The target is a PilZ domain-containing protein from Bacillaceae, possibly a single domain of it: MYYKRNESYRFVFHQPVAGKLTRSETYSKVTTDVEVLDVSNQGAKLFCPNTVNLKKHTNIFLSFRLNTALFQAAGVIVWIKKYPRSCELGVHLNTDEEYKESMTRELKQIAKKATKNK

The starting binder is a nanobody (VHH): QVQLQESGGGLVQAGGSLRLSCAVSGITFSDISMYWYRQAPGKQRELVAIIYKDGYTRYADSAKGRFTISRDNTKNTVYLQMDNLKPEDTAVYYCNAWLDEDEYWGQGTQVTVSS

Computed backbone of the complex, before any changes:
């Protein structure tokens, strides 16, 4: 795990973290499987294991679980990196203090577990 | 109504094998991804394996090379084949699925690995 002075802290996961990314299309909601690769207080990097039609600046809703705690936030896609059968996404998330406090608590527990399993 | 039912848990010696099943009803099984989690006493629930609706799989490091997740869409069932079991694998194993924004869990099946 790495951060620099005056940058947002990002936590990189080394085990799969399953999530769902939901967006509104013209006539329906569309939900896509994702994995959360890293998180910060207001952002996440996601991996999408299927080819999907995702666009920069799309409003989204992200759901994922850390340990037993469910995290949900509305946000927006800020960048996309496409691969032949997958993509990576950067999202900005609209988070409140409760989300941030819960995130900190769960990430500390995950970090403790990784240290003990060395 | 969505239902997930695990089975196949039990007591097994270290080095042995078990195959867990999770039968799914009340949902179009071919449209969903399936997940296995486990929780040991006094520990947090952890993801073990994922099988996406297209058949692509992912594993936690603790499961790689020993566990295999698979699905049979004709039986609406996901499996976890667990080989070379270790005492550290002792846990309640849960299957999990999502339908849109709703999350569903089975009741769990106990796996106990004796030394």
């Amino acid at each position: 795990m790495y951060y620099k002075r005056n940058e947002s802290y990002r936590f990189v996961f080394h085990q799969p973290v399953a999530g769902k990314l939901t967006r509104s299309e013209t006539y329906s909601k569309v939900t896509t499987d994702v994995e959360v690769l890293d998180v910060s207080n207001q952002g996440a990097k996601l991996f999408c294991p299927n080819t999907v039609n995702l666009k920069k600046h799309t409003n989204i809703f992200l759901s994922f679980r850390l340990n037993t705690a469910l995290f949900q936030a509305a946000g927006v896609i800020v960048w996309i990196k496409k691969y032949p059968r997958s993509c990576e996404l950067g999202v900005h998330l609209n988070t409140d203090e409760e989300y941030k406090e819960s995130m900190t608590r769960e990430l500390k527990q995950i970090a403790k577990k990784a240290t003990k399993n060395k | 109504q969505v239902q997930l039912q695990e089975s196949g848990g039990g007591l097994v010696q270290a080095g042995g094998s078990l195959r867990l099943s999770c039968a799914v009803s009340g949902i179009t099984f071919s449209d969903i991804s399936m997940y296995w989690y486990r929780q040991a006493p006094g520990k947090q629930r952890e993801l073990v394996a994922i099988i996406y609706k297209d058949g692509y799989t992912r594993y936690a490091d603790s499961a790689k090379g020993r566990f295999t997740i698979s699905r049979d869409n004709t039986k609406n069932t996901v499996y976890l084949q667990m080989d070379n079991l270790k005492p550290e694998d002792t846990a309640v194993y849960y299957c999990n699925a999502w339908l849109d924004e709703d999350e569903y869990w089975g009741q769990g099946t106990q796996v106990t690995v004796s030394s």

The site is built mostly from the target's strands, which carry A18, G19, K20, T31, D33 to E35, F47 and S63 to R65. Loops add Q15, P16, P49, N50 and T68. Residues are numbered sequentially along each chain, without an antibody numbering scheme.

All structures and binding effects here come from computed models of the complex, not from measurements. Each round tests a mutation on the parent, the best design so far.

Round 1 makes D54S in the binder's CDR2. The starting design has no reliable placement on the target, so D54's contacts are unknown. The variant is predicted to bind more weakly and is dropped. It cannot be placed either, which leaves the result unexplained.

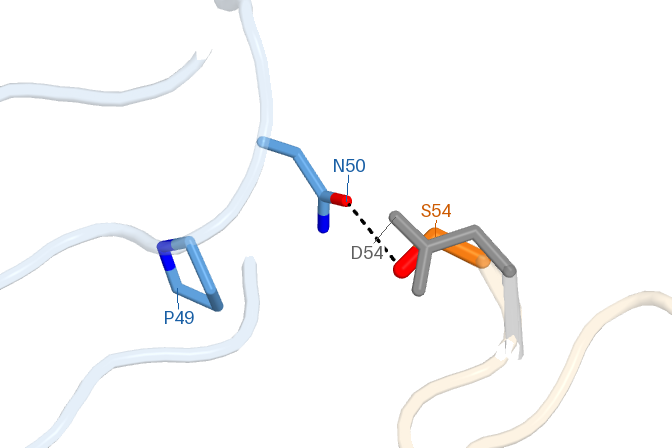
D54S is shown with the old side chain in gray, the new one in orange, and target residues P49 and N50 in blue. Here and below, any dashes link polar atoms that lie close in one sampled model; a bond that most other predictions lack is treated as absent in the text.

Round 2 tries E103D in CDR3, again with no trustworthy contacts for the old residue. The mutation is computed to be favorable, and this design becomes the parent. The nanobody now settles into a defined position, with D103 forming a salt bridge to target R65. Both acids carry the same charge, so the shorter aspartate probably holds it in a better spot.

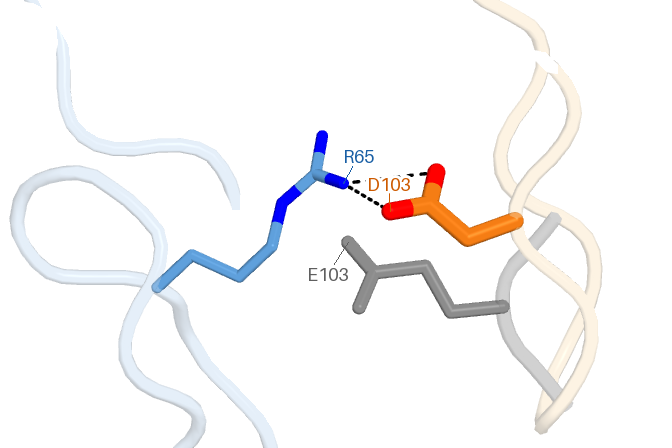
E103D is shown with target R65.

Round 3 brings Y35D to CDR1, where the tyrosine rests against target A18. The result is a far poorer predicted binder and is discarded. The complex loses its clear arrangement, plausibly because a small, charged side chain cannot cover a nonpolar alanine as the ring does.

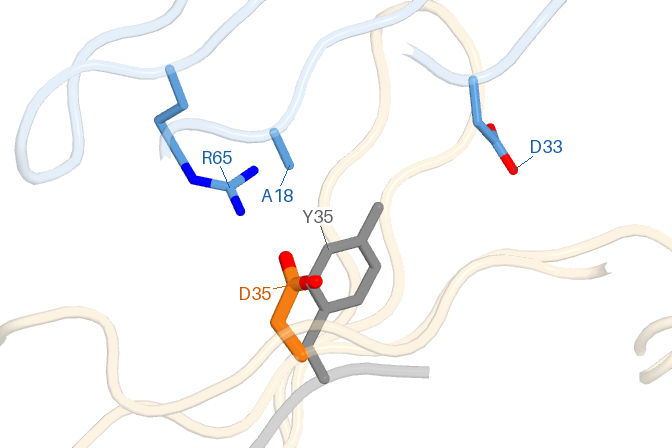
Y35D is shown with target A18, D33 and R65.

Round 4 tests I50V, at a CDR2 residue that only grazes target P16 and A18. The modelled interface deteriorates, so isoleucine stays. The variant has no dependable binding position. Valine is one carbon smaller and may fall short of this nonpolar patch.

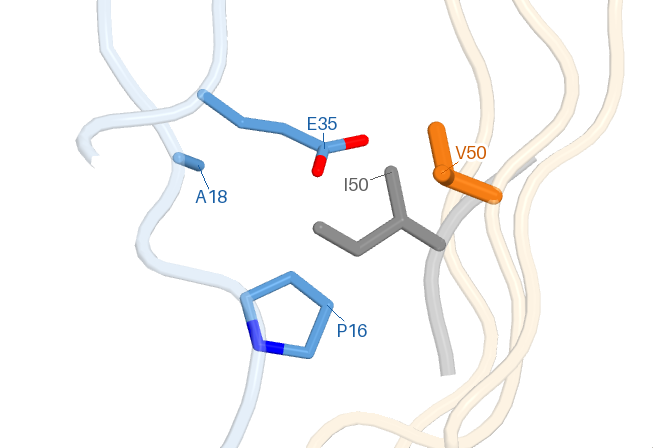
I50V is shown with target P16, A18 and E35.

Round 5 replaces the tyrosine over target A18 with serine, Y35S. This design is expected to be a much weaker binder and is set aside. Its placement is uncertain too. Since serine is neutral, losing the large side chain looks like trouble enough without an added charge.

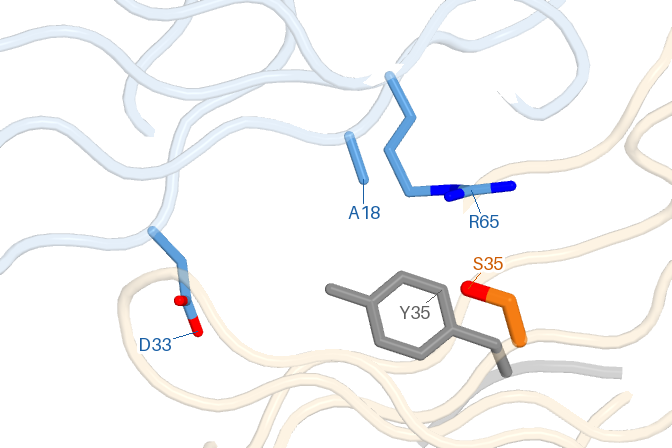
Y35S is shown with target A18, D33 and R65.

Round 6 makes W98Y in CDR3. The tryptophan lies across target A18, G19, K20, S63, F64 and R65, and forms a backbone hydrogen bond with K20. The mutation is computed to be strongly unfavorable and is not kept. No convincing arrangement remains, perhaps because a single ring fills the space over these strands less well.

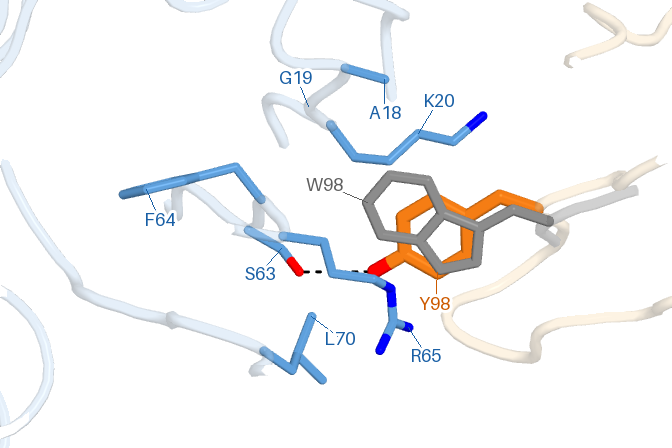
W98Y is shown with target A18 to K20, S63 to R65, and L70.

Round 7 tries W98F on the same strand-spanning tryptophan. The variant is predicted to bind far more weakly, and the parent stands. Again the binder cannot be placed, which suggests that tyrosine's hydroxyl is not the main problem and that the indole itself matters.

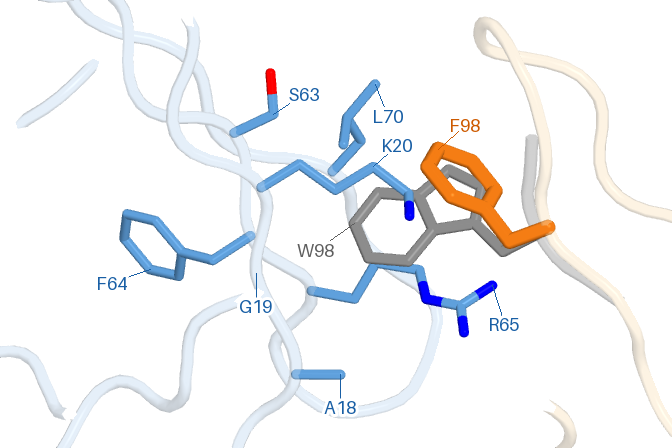
W98F is laid onto the parent's pose, with target A18 to K20, S63 to R65, and L70.

Round 8 introduces D100V in CDR3, where the aspartate just brushes target K20 and T31. The modelled interface improves greatly, making E103D+D100V the parent. V100 sits snugly against both residues, and the binder's framework Y37 gains contact with target R65. An acid might seem the natural partner for lysine, but valine probably suits K20's hydrocarbon stem and T31's methyl group better.

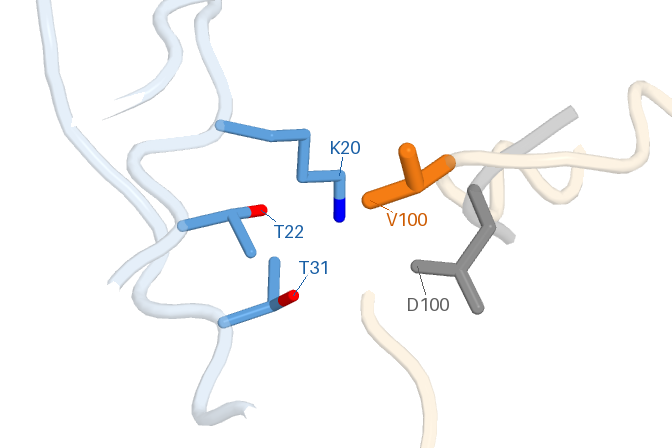
D100V is shown with target K20, T22 and T31.

Round 9 makes S33D in CDR1, where the binder's serine hydrogen-bonds to the target's D33. It is a much poorer predicted binder and is dropped. The new aspartate forms a salt bridge with target K20 but also sits near the negative target D33. Other contacts rearrange: binder K53 pairs with target D33, for instance, while binder W98 loses its hydrogen bond. Repulsion and the loss of serine's bond likely outweigh the gains.

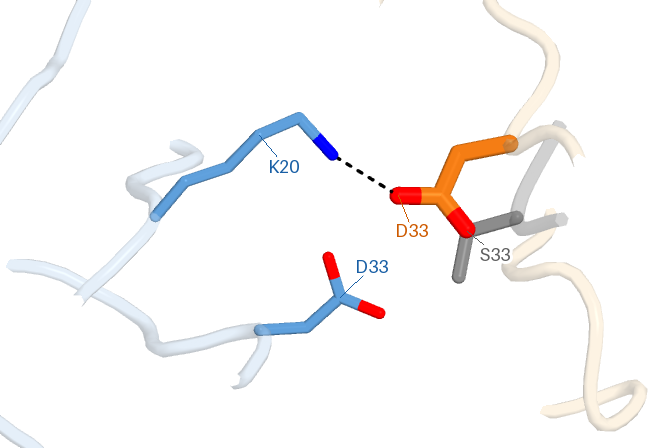
The binder's S33D is shown with target K20 and D33.

Round 10 tests Y35L. In this parent, the tyrosine both covers target A18 and hydrogen-bonds to target K20. The modelled interface deteriorates sharply, so Y35 remains. Leucine finds no lasting contact, and the binder shifts, gaining contacts at target E35 while its framework loses those at target R65 and T68. Hydrophobicity alone apparently cannot replace tyrosine's reach and polar tip.

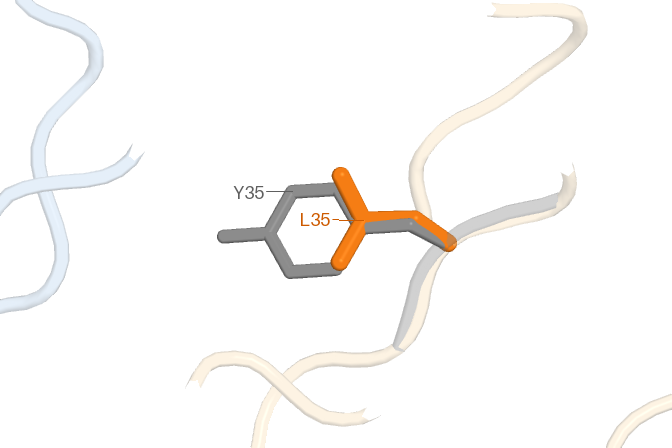
Y35L is shown with the parent laid onto the variant's pose, and no target residue near enough to draw.

Round 11 applies Y56S to a CDR2 tyrosine that leans on target F47 and P49. The variant is expected to be a far weaker binder and is rejected. Serine only skims P49 and no longer reaches F47. Aromatic rings fit well against phenylalanine and proline, so that lost packing is the likely cost.

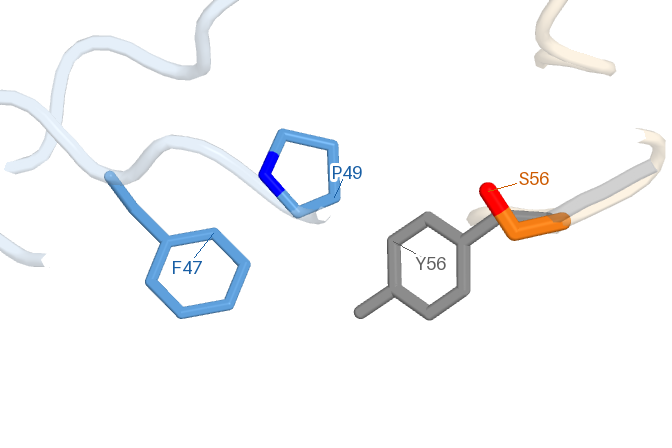
Y56S is shown with target F47 and P49.

Round 12 revisits W98F, now alongside V100, with the tryptophan still spanning target A18 to K20 and S63 to R65. The mutation is computed to be highly unfavorable and is left behind. This time phenylalanine touches the same residues plus target L70, and new hydrogen bonds appear elsewhere. However, the backbone bond with target K20 goes, as does binder Y37's packing against target R65. Touching the same neighbors seems a poor substitute for the indole's size and hydrogen-bonding ability.

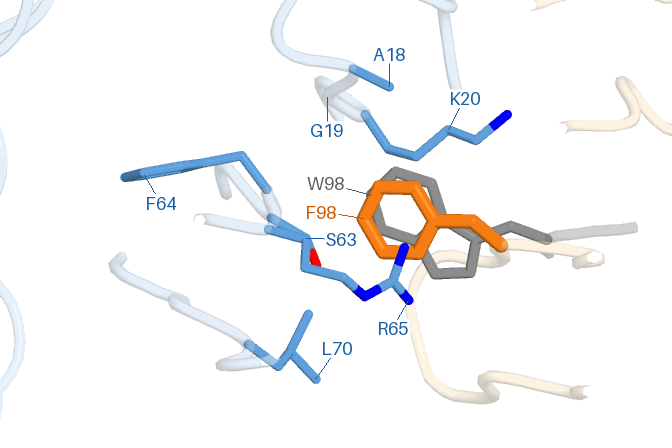
W98F is shown with target A18 to K20, S63 to R65, and L70.

Round 13 tries S33K, replacing the serine bonded to target D33 with a positive charge. This design is predicted to bind much more weakly, and serine is retained. The model gives it no settled position. With both charges faring badly here, the spot probably suits a small, neutral hydrogen-bond donor.

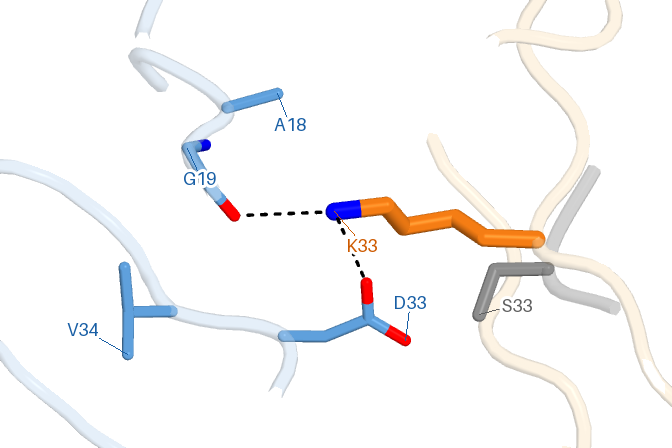
The binder's S33K is shown with target A18, G19, D33 and V34.

Round 14 repeats W98Y on the current parent, where tryptophan has its broad strand contacts and its bond with target K20. The outcome is a far poorer predicted binder, so the parent is unchanged. The placement becomes unreliable once more, suggesting that V100 cannot compensate for the missing indole.

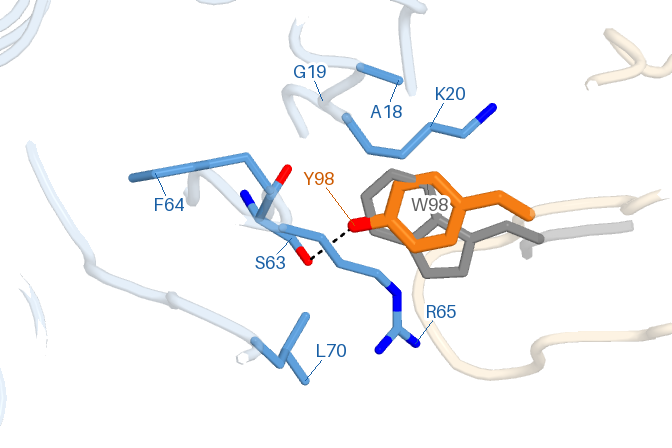
W98Y is shown with target A18 to K20, S63 to R65, and L70.

Round 15 makes D54G, at an aspartate that now hydrogen-bonds to target N50. Predicted binding is about the same, and the parent keeps D54. Glycine makes no consistent target contact, so that bond may contribute little. This does not explain why serine fares worse in the starting design.

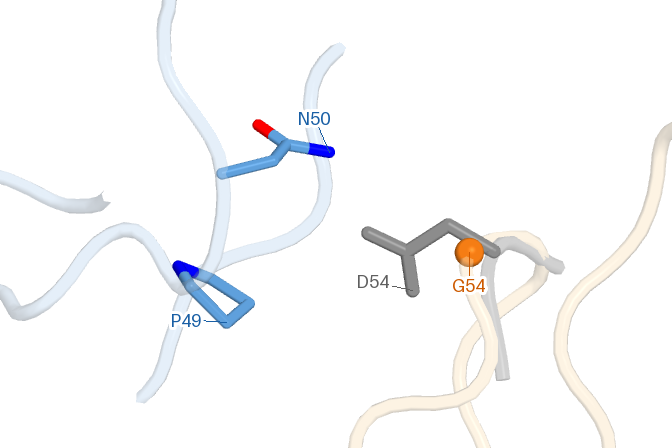
D54G is shown with target P49 and N50.

Round 16 tests Y52F in CDR2, where the tyrosine lies against target D33 and P49. The variant is predicted to bind more tightly and becomes the parent. F52 keeps both contacts and adds target V34. Binder I50 also closes onto target A18, and binder Y56 gains a hydrogen bond to target E35. Removing the hydroxyl may let the ring, and the loop around it, sit closer.

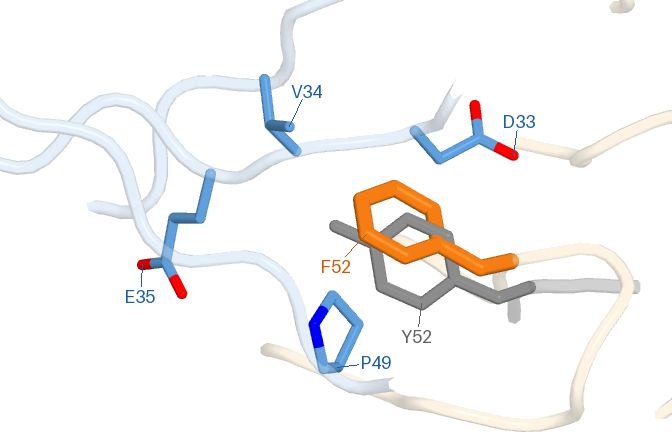
Y52F is shown with target D33, V34, E35 and P49.

The best design overall is Y52F+D100V+E103D, which has a confidently modelled interface and is expected to be a far stronger binder than the start: QVQLQESGGGLVQAGGSLRLSCAVSGITFSDISMYWYRQAPGKQRELVAIIFKDGYTRYADSAKGRFTISRDNTKNTVYLQMDNLKPEDTAVYYCNAWLVEDDYWGQGTQVTVSS

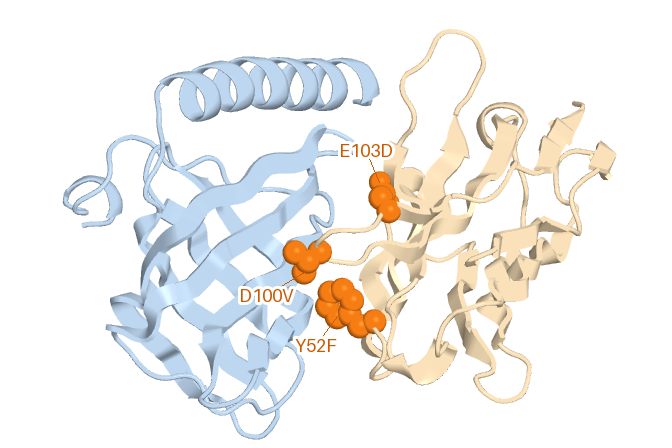
The final complex shows the target in pale blue, the binder in pale orange, and the mutated side chains as orange spheres.

For this target, the predictions favor aromatic side chains spread across the strands and nearby loops. The binder's W98 covers target G19, K20 and S63 to R65, its Y35 covers target A18, and its Y56 meets target F47 and P49. Nonpolar choices do well around them: phenylalanine at binder position 52, valine at 100 against target K20 and T31, and isoleucine at 50 over target P16 and A18.

The favored polar residues are short, with aspartate at binder position 103 for target R65 and serine at 33 for target D33. In the final model, binder Y37 and N96 also hydrogen-bond to target R65, and binder R58 pairs with target E35, though no round tests those positions. Binder position 54 tolerates glycine.

The predictions argue against shrinking W98 to a single ring, trading Y35 or Y56 for smaller nonaromatic residues, trimming I50, or putting either charge at binder position 33.